User: The target is a PF08974 domain protein from Filifactor alocis, possibly just one domain of it, and the binder is a nanobody.

Target sequence: MGIIANYNYLSNKDLKELKTFYSEKNEAFKETEEVNSDVKISLDLDKMWDVLHFVLTGTSGSEPIKNNPLSEAILGVTFIEEVEEFLSYTEKVRIQDIVSALRHFDIETAMETFSMKECQIANLYPDIWNDKEETDEIKEELTDYFYKLKDFYQKILEVNGNVTITIC

Starting nanobody: QVQLQESGGGLVEAGGSLRLSCLGSGLLSDYLIMGWFRQAPGKEREFVASIGNRKDYTNYADSVKGRFTISRDNAKNTVYLQMSSLKPEDTAVYYCAGLTRRGELVWGQGTQVTVSS

Here is the predicted structure of the unmutated complex.
Amino acid sequence: MGIIANYNYLSNKDLKELKTFYSEKNEAFKETEEVNSDVKISLDLDKMWDVLHFVLTGTSGSEPIKNNPLSEAILGVTFIEEVEEFLSYTEKVRIQDIVSALRHFDIETAMETFSMKECQIANLYPDIWNDKEETDEIKEELTDYFYKLKDFYQKILEVNGNVTITIC
Amino acid sequence: QVQLQESGGGLVEAGGSLRLSCLGSGLLSDYLIMGWFRQAPGKEREFVASIGNRKDYTNYADSVKGRFTISRDNAKNTVYLQMSSLKPEDTAVYYCAGLTRRGELVWGQGTQVTVSS
Repeated sequence: MGIIANYNYLSNKDLKELKTFYSEKNEAFKETEEVNSDVKISLDLDKMWDVLHFVLTGTSGSEPIKNNPLSEAILGVTFIEEVEEFLSYTEKVRIQDIVSALRHFDIETAMETFSMKECQIANLYPDIWNDKEETDEIKEELTDYFYKLKDFYQKILEVNGNVTITIC
Repeated sequence: QVQLQESGGGLVEAGGSLRLSCLGSGLLSDYLIMGWFRQAPGKEREFVASIGNRKDYTNYADSVKGRFTISRDNAKNTVYLQMSSLKPEDTAVYYCAGLTRRGELVWGQGTQVTVSS
């Protein structure tokens, strides 16, 4: 049992309905969702969301960085604080900026300087940073998750979708 | 996969009351927020009420404020919508919905409420 980050496609209709859970007023908009009603795109980053945020931005994912598309890729743009668990969403207008930021990020170079000690000092979740034998496996896992994250947002962009994020 | 099952719909006279129930296939703690929507024939589905896990959050559409009450019973794994002072315009299929901890929006099958004049 761990704190797991899940990323899901969110249609315009579903976004409208999600917003109404937390608002007294419905937002009017025109929607061409009929083609997209069966779209399902998801990503499970498991427990690696905090360290991936740290690799991408230099800081722990405990604090979202406003207007930073690399931070937003992990933590989202709009936070719903009415629930106890972490819940956020990112609207479609921001997705291209996130995709562009991920395309320009060099994960291979970042992994050359990756430090278990720095992760330990930053107190990153999960607390696995003192097991030096695992360093190479962790770096390989982070690289794989980065490419999955990039691929996820590219697929969202291709269907002009929104994203929900839960970390719980 | 998590599923929601509504019950309690039926025919009722204007001014009457009904209580709708929504039973989750998993624990209610597996949801971040739950709520009710309704859809009348030929109309778009509209929000009715919601209830969260935290801060005793509840929210209501203006059209039902003061007449409907959403509540939850964690021991029975059930969310309720107590409807009173029902009007013919409340006639609709009522859907339970919830957002899971995995970020999935889940819908029930719906239950018909018909308010006769």

Where is the site?

Advisor: It spans a target helix from K13 to Y22, loops at S23–E24 and E81–E85, and strand residues N6, N8, F86, L87, T164, T166 and C168. Numbering is sequential along each chain, without an antibody scheme. All structures and binding outcomes here are computed predictions, not measurements.

User: The first step is G98A, in the binder's CDR3. What happens?

Advisor: G98 only grazes target F21. The mutant ranks about the same, so the starting design remains the running best. Alanine also just brushes F21, its methyl group apparently adding little.

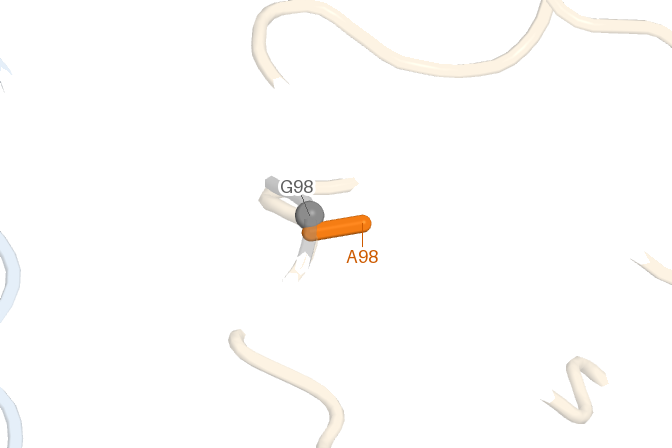
G98A, with no target residue near enough to draw; close-ups show old side chains in gray, new ones in orange and target residues in blue. These views use one predicted model apiece and draw its polar contacts as dashes; the text counts only contacts that most of the models share.

User: What about G103E, also in CDR3?

Advisor: The backbone of G103 hydrogen-bonds to target T164. Glutamate is predicted to diminish binding sharply and is dropped. The nanobody cannot be placed reliably. Perhaps this close approach to the strand leaves no room for a charged side chain, or needs glycine's flexibility.

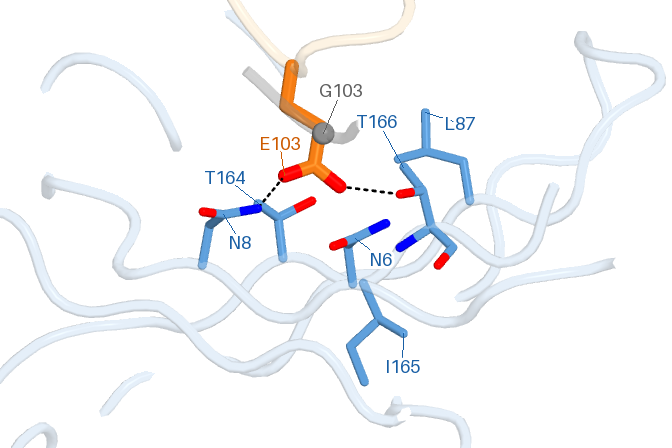
G103E with target N6, N8, T164 and T166.

User: How does L32Y in CDR1 fare with L99Y, R101S and L105Y in CDR3?

Advisor: L32 rests against target E85 and L87, L99 against L87, and L105 against D14 and F21. R101 touches C168, forms a salt bridge with E85 and hydrogen-bonds through its backbone to T166. The set ranks far worse and is discarded. With no trustworthy complex, blame cannot be assigned, though burying hydroxyls and removing a salt bridge could both be costly.

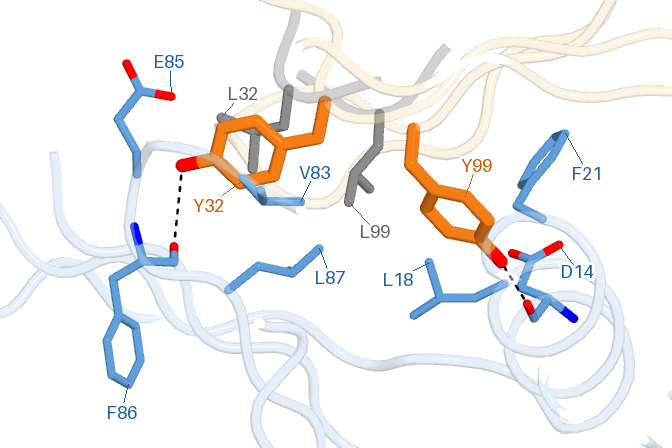
L32Y and L99Y near target L18, F21, E85 and L87.

User: And K55M and N59F in CDR2, with G98L and R102L?

Advisor: K55 has no steady partner, and G98 skims target F21. N59 hydrogen-bonds to the backbone of target T20 and S23, while R102 touches N6 and bonds through its backbone to N8. The calculation strongly disfavors the combination, so the starting design stays. Its placement is uncertain. Phenylalanine cannot supply asparagine's hydrogen bonds, but that is only one possible cause.

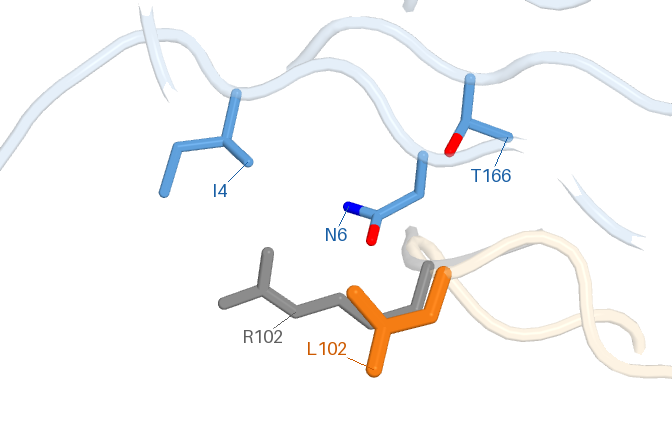
R102L beside target I4, N6 and T166.

User: Suppose the mutations are L32T and N59H.

Advisor: L32 lies against target E85 and L87, and N59 bonds to the backbone of T20 and S23. This pair is far inferior by the score and is not kept. No dependable arrangement emerges. Threonine offers less nonpolar surface, and histidine has a different bonding geometry; either might matter.

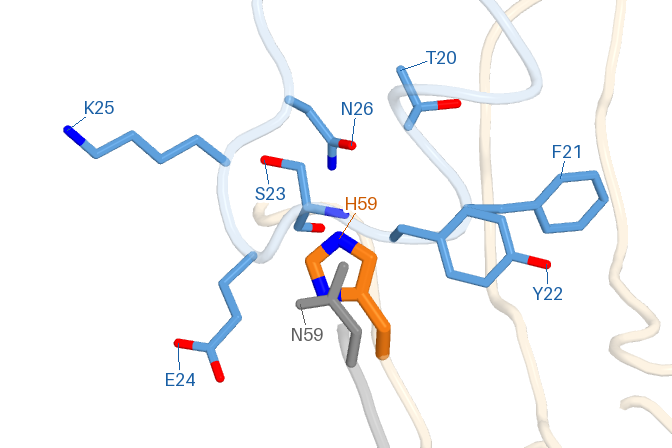
N59H with target T20, F21, Y22, S23 and E24.

User: What do G52L in CDR2 and L105F do?

Advisor: G52 makes no lasting contact, and L105 meets target D14 and F21. The modelled interface improves, making this the running best. L52 reaches target E82 and V83, while F105 spreads over L10, D14, E17, L18 and F21. Binder W107 gains a hydrogen bond to D14, although binder I33 and Y57 leave target Y22, and N59 loses its bond to T20. Both larger side chains plausibly fill empty space, but their contributions are not separated.

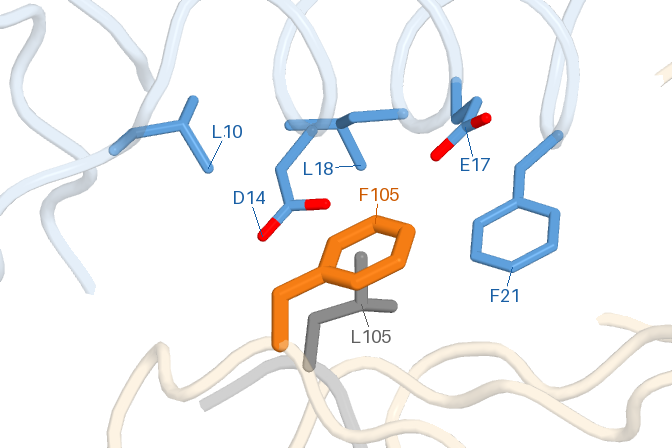
L105F with target L10, D14, E17, L18 and F21.

User: From that design, what about S50D, L52I, T100N and F105L?

Advisor: S50 touches target F21 and hydrogen-bonds to its backbone. L52 contacts E82 and V83, T100 grazes T166, and F105 covers the helix around L18 and F21. The variant ranks worse, leaving the running best unchanged. I52 and N100 keep their predecessors' contacts, but D50 loses the hydrogen bond and L105 reaches only D14 and F21. Binder E104 also loses a salt bridge to target K40. These losses probably outweigh a new contact between binder L99 and target L18.

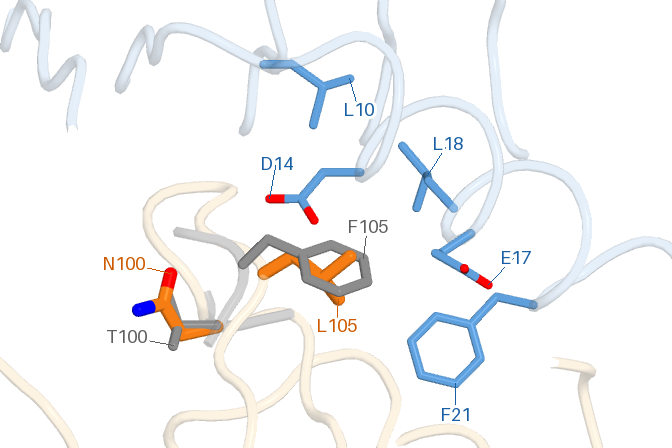
F105L and T100N, with target L10, D14, E17, L18 and F21.

User: Take L32F, L99F, R102L and E104L together.

Advisor: L32 touches target E85 and L87, and L99 touches L87. R102 bonds through its backbone to N8, and E104 pairs with target K40. The set is predicted to boost binding and becomes the running best.

F32 now covers target V83, L87, T166 and C168, and F99 bridges L18, F21 and L87. L102 touches N6 and retains the backbone bond, while L104 trades the salt bridge for contact with N8. Binder N53 gains a bond to the backbone of target E84 and I33 regains Y22, though W107 loses its bond to D14. Fuller coverage of the nonpolar surface between helix and strands is a likely reason, but no single mutation can claim it.

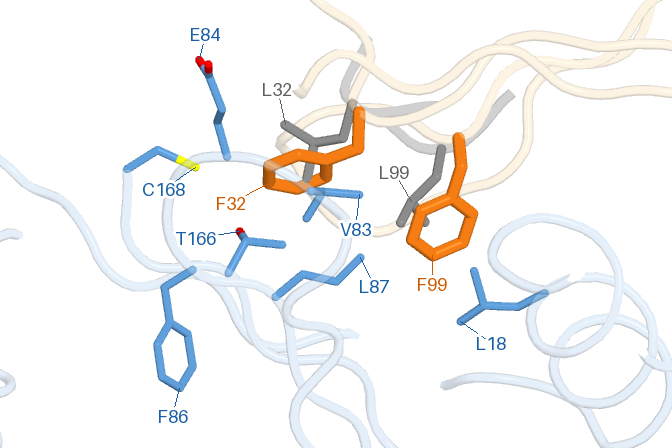
L32F and L99F with target L18, V83, L87, T166 and C168.

User: How about F32Y, S50M, A97Y and G98M?

Advisor: F32 sits over target V83, L87, T166 and C168. S50, A97 and G98 all border target F21, with S50 bonding to its backbone. The calculation heavily disfavors this variant, which is set aside. It has no reliable docked position, so crowding around F21 is only a guess.

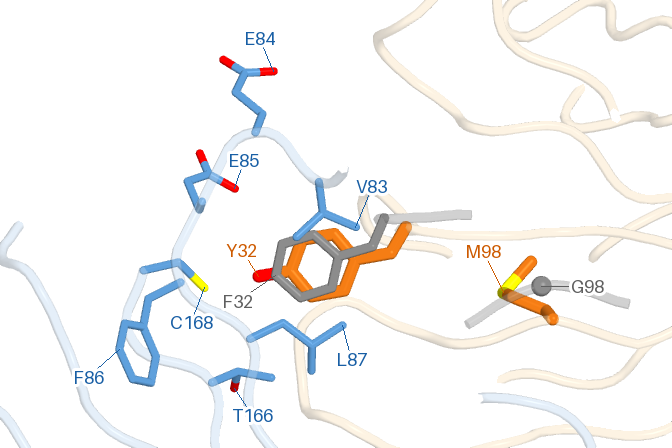
F32Y and G98M, with target V83, L87, T166 and C168.

User: What follows from F99Y and L102I?

Advisor: F99 nestles against target L18, F21 and L87; L102 touches N6 and bonds through its backbone to N8. The modelled interface deteriorates greatly, and the running best stands. Y99 keeps its neighbors and hydrogen-bonds to target T164, but binder G103 loses its own bond to that residue. I102 keeps the N8 bond without touching N6. Binder L52 also leaves target V83, and binder K65 loses a salt bridge to E24. The hydroxyl may compete with G103, or the branched isoleucine may fit poorly.

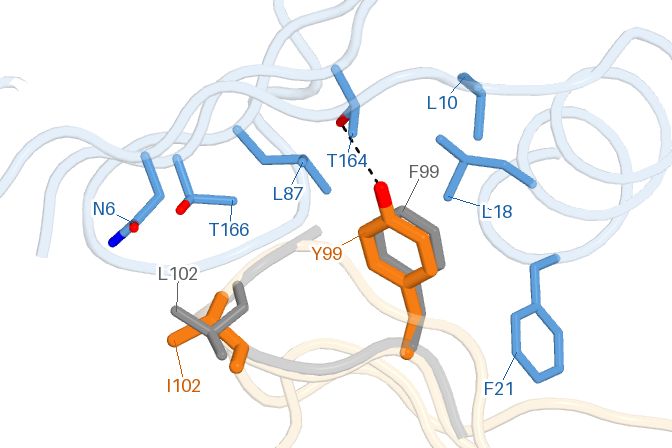
F99Y and L102I with target N6, L18, F21, L87 and T164.

User: And N59P with A97H?

Advisor: In the running best, N59 bonds to the backbone of target Y22 and touches S23 and E24, while A97 touches F21. By the score the pair is far inferior, so neither is retained. P59 lies against Y22, S23 and E24 but cannot donate a hydrogen bond. H97 touches F21 and bonds to E17, yet binder E44 loses its salt bridge to target K16. The new bond may not repay those lost polar interactions.

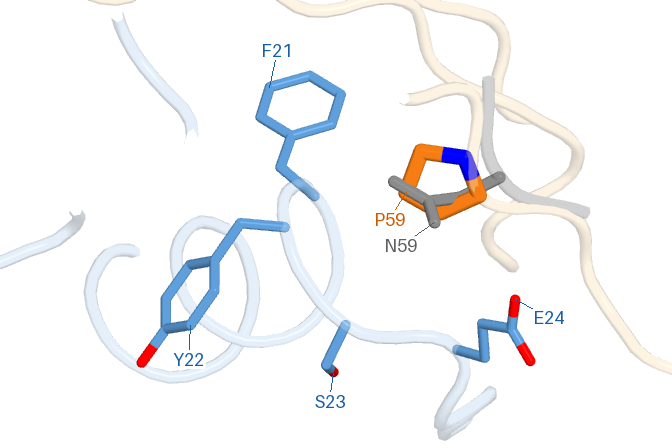
N59P with target F21, Y22, S23 and E24.

User: What if F32L and L52G restore those starting residues?

Advisor: F32 covers target V83, L87, T166 and C168, and L52 meets E82 and V83. The double reversion ranks much worse and is not adopted. L32 touches only E85 and L87, and G52 has no steady partner. Binder N53 and N59 lose their bonds to the target backbone at E84 and Y22, although N53 finds E85 and Y57 bonds to F21. This suggests that bulk at one or both positions helps seat the binder around V83.

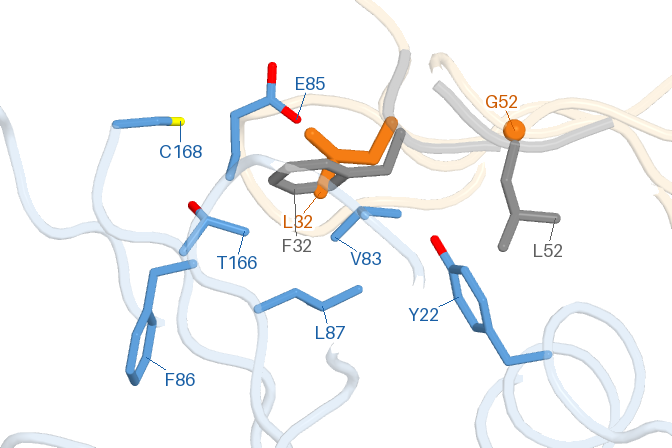
F32L and L52G with target Y22, V83, E85, L87 and C168.

User: Consider G35E, N53V, N59R and R101Q.

Advisor: G35, in CDR1, lies at the edge of target F21. N53 and N59 bond to the backbone of target E84 and Y22, respectively, and R101 pairs with E85, touches C168 and bonds to T166. Predicted binding diminishes steeply, so the running best holds. No credible complex is available to inspect, but altering several polar anchors while putting a charge near F21 could explain it.

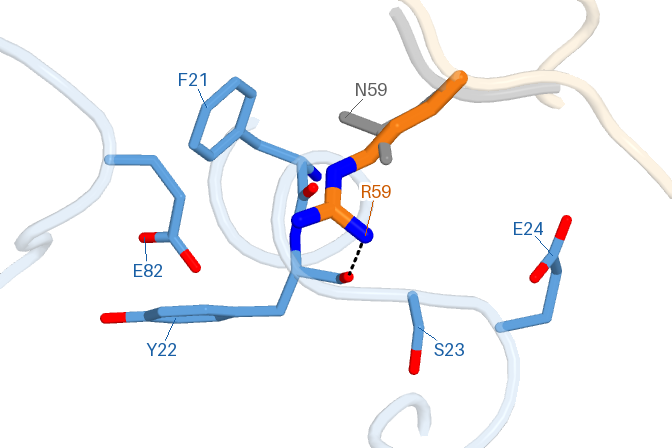
N59R with target F21, Y22, S23, E24 and E82.

User: What does R101K do alone?

Advisor: R101 has the salt bridge to target E85, the backbone bond to T166 and contact with C168. Lysine is superior by the score and joins the running best. It preserves all of these and also lies against E85, while binder F32 gains contact with target F86. Its slimmer charged tip may fit more easily, though such small contact changes explain the gain only partly.

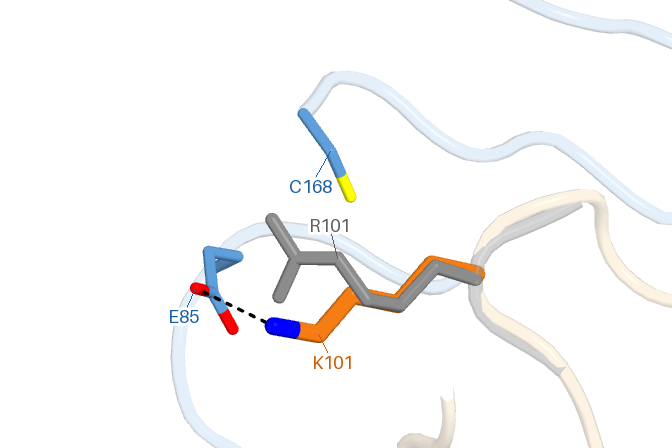
R101K with target E85 and C168.

User: How do F32P, M34R, G35R and R54M fare?

Advisor: F32 spans target V83, F86, L87, T166 and C168, while M34 and G35 just brush F21. R54 lies along target E82 to E84 and bonds to the backbone of V83. The calculation disfavors these mutations by a wide margin, and they are dropped. The binder's position is unresolved. Proline removes the aromatic ring, and the arginines may disturb the nanobody's fold, but neither explanation is isolated.

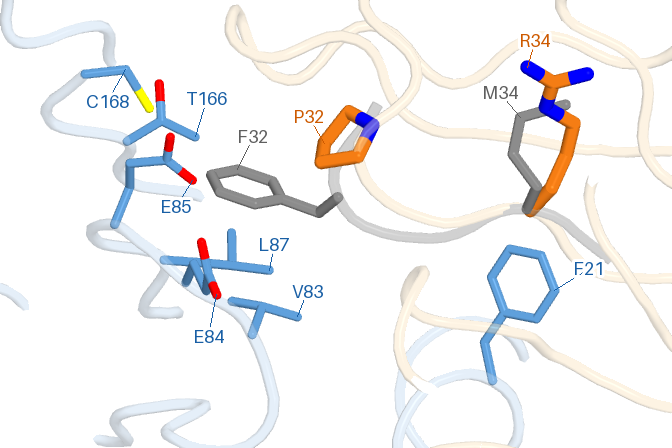
F32P and M34R, laid onto the earlier design's pose, with target F21, V83, L87 and C168.

User: What about F105K?

Advisor: F105 rests on target D14, E17, L18 and F21. With lysine the modelled interface deteriorates markedly, so phenylalanine stays. K105 forms salt bridges with D14 and E17 but gives up L18 and F21, and binder E44 loses its bridge to target K16. Despite the nearby acids, covering the helix's nonpolar face appears more valuable than matching its charge.

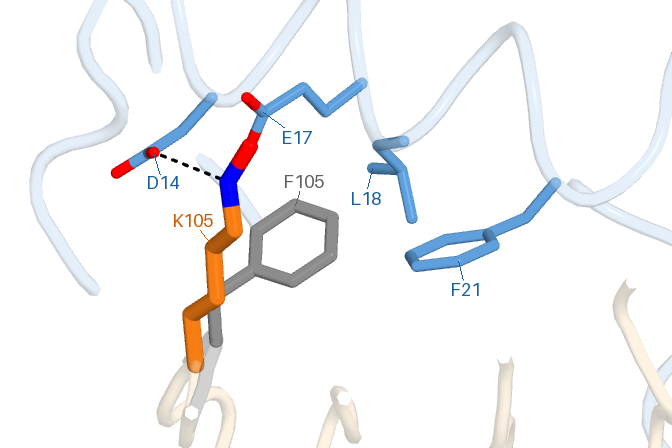
F105K with target D14, E17, L18 and F21.

User: Which design is best overall?

Advisor: The one carrying L32F, G52L, L99F, R101K, R102L, E104L and L105F. It ranks far better than the start, with a confidently predicted interface.

Final nanobody: QVQLQESGGGLVEAGGSLRLSCLGSGLLSDYFIMGWFRQAPGKEREFVASILNRKDYTNYADSVKGRFTISRDNAKNTVYLQMSSLKPEDTAVYYCAGFTKLGLFVWGQGTQVTVSS

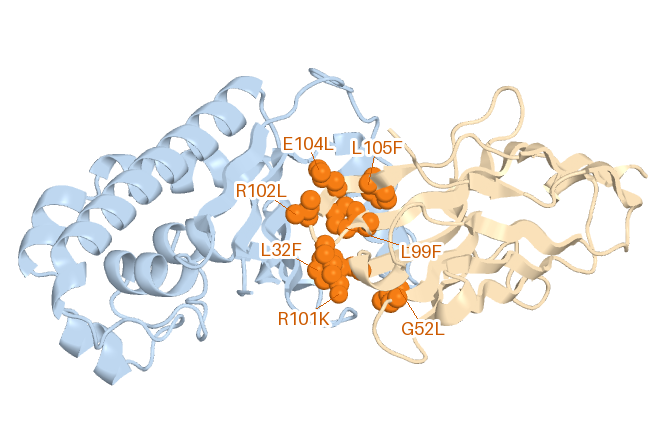
The whole final complex, with the target pale blue, the binder pale orange and side chains that differ from the start as orange spheres.

User: What does this target want from a binder?

Advisor: The predictions favor nonpolar coverage of target L18, F21, V83 and L87, supplied by phenylalanines at binder positions 32, 99 and 105 and leucine at 52. Binder I33, F37 and F47 further enclose F21. The favored design also has leucines at 102 and 104, beside target N6 and N8.

Polar anchors surround that patch. Lysine is preferred to arginine at binder 101, opposite target E85. Binder S50, N53, R54 and N59 bond to the target's backbone, while the CDR3 backbone at 101 to 103 bonds to T166, N8 and T164. Framework E44 and R45 pair with target K16 and E17.

The clearest things to avoid are glutamate at binder 103 and lysine at 105. The predictions also disfavor tyrosine at 32 or 99, replacing N59, and large side chains at 35, 97 or 98, although that evidence comes only from combined mutations.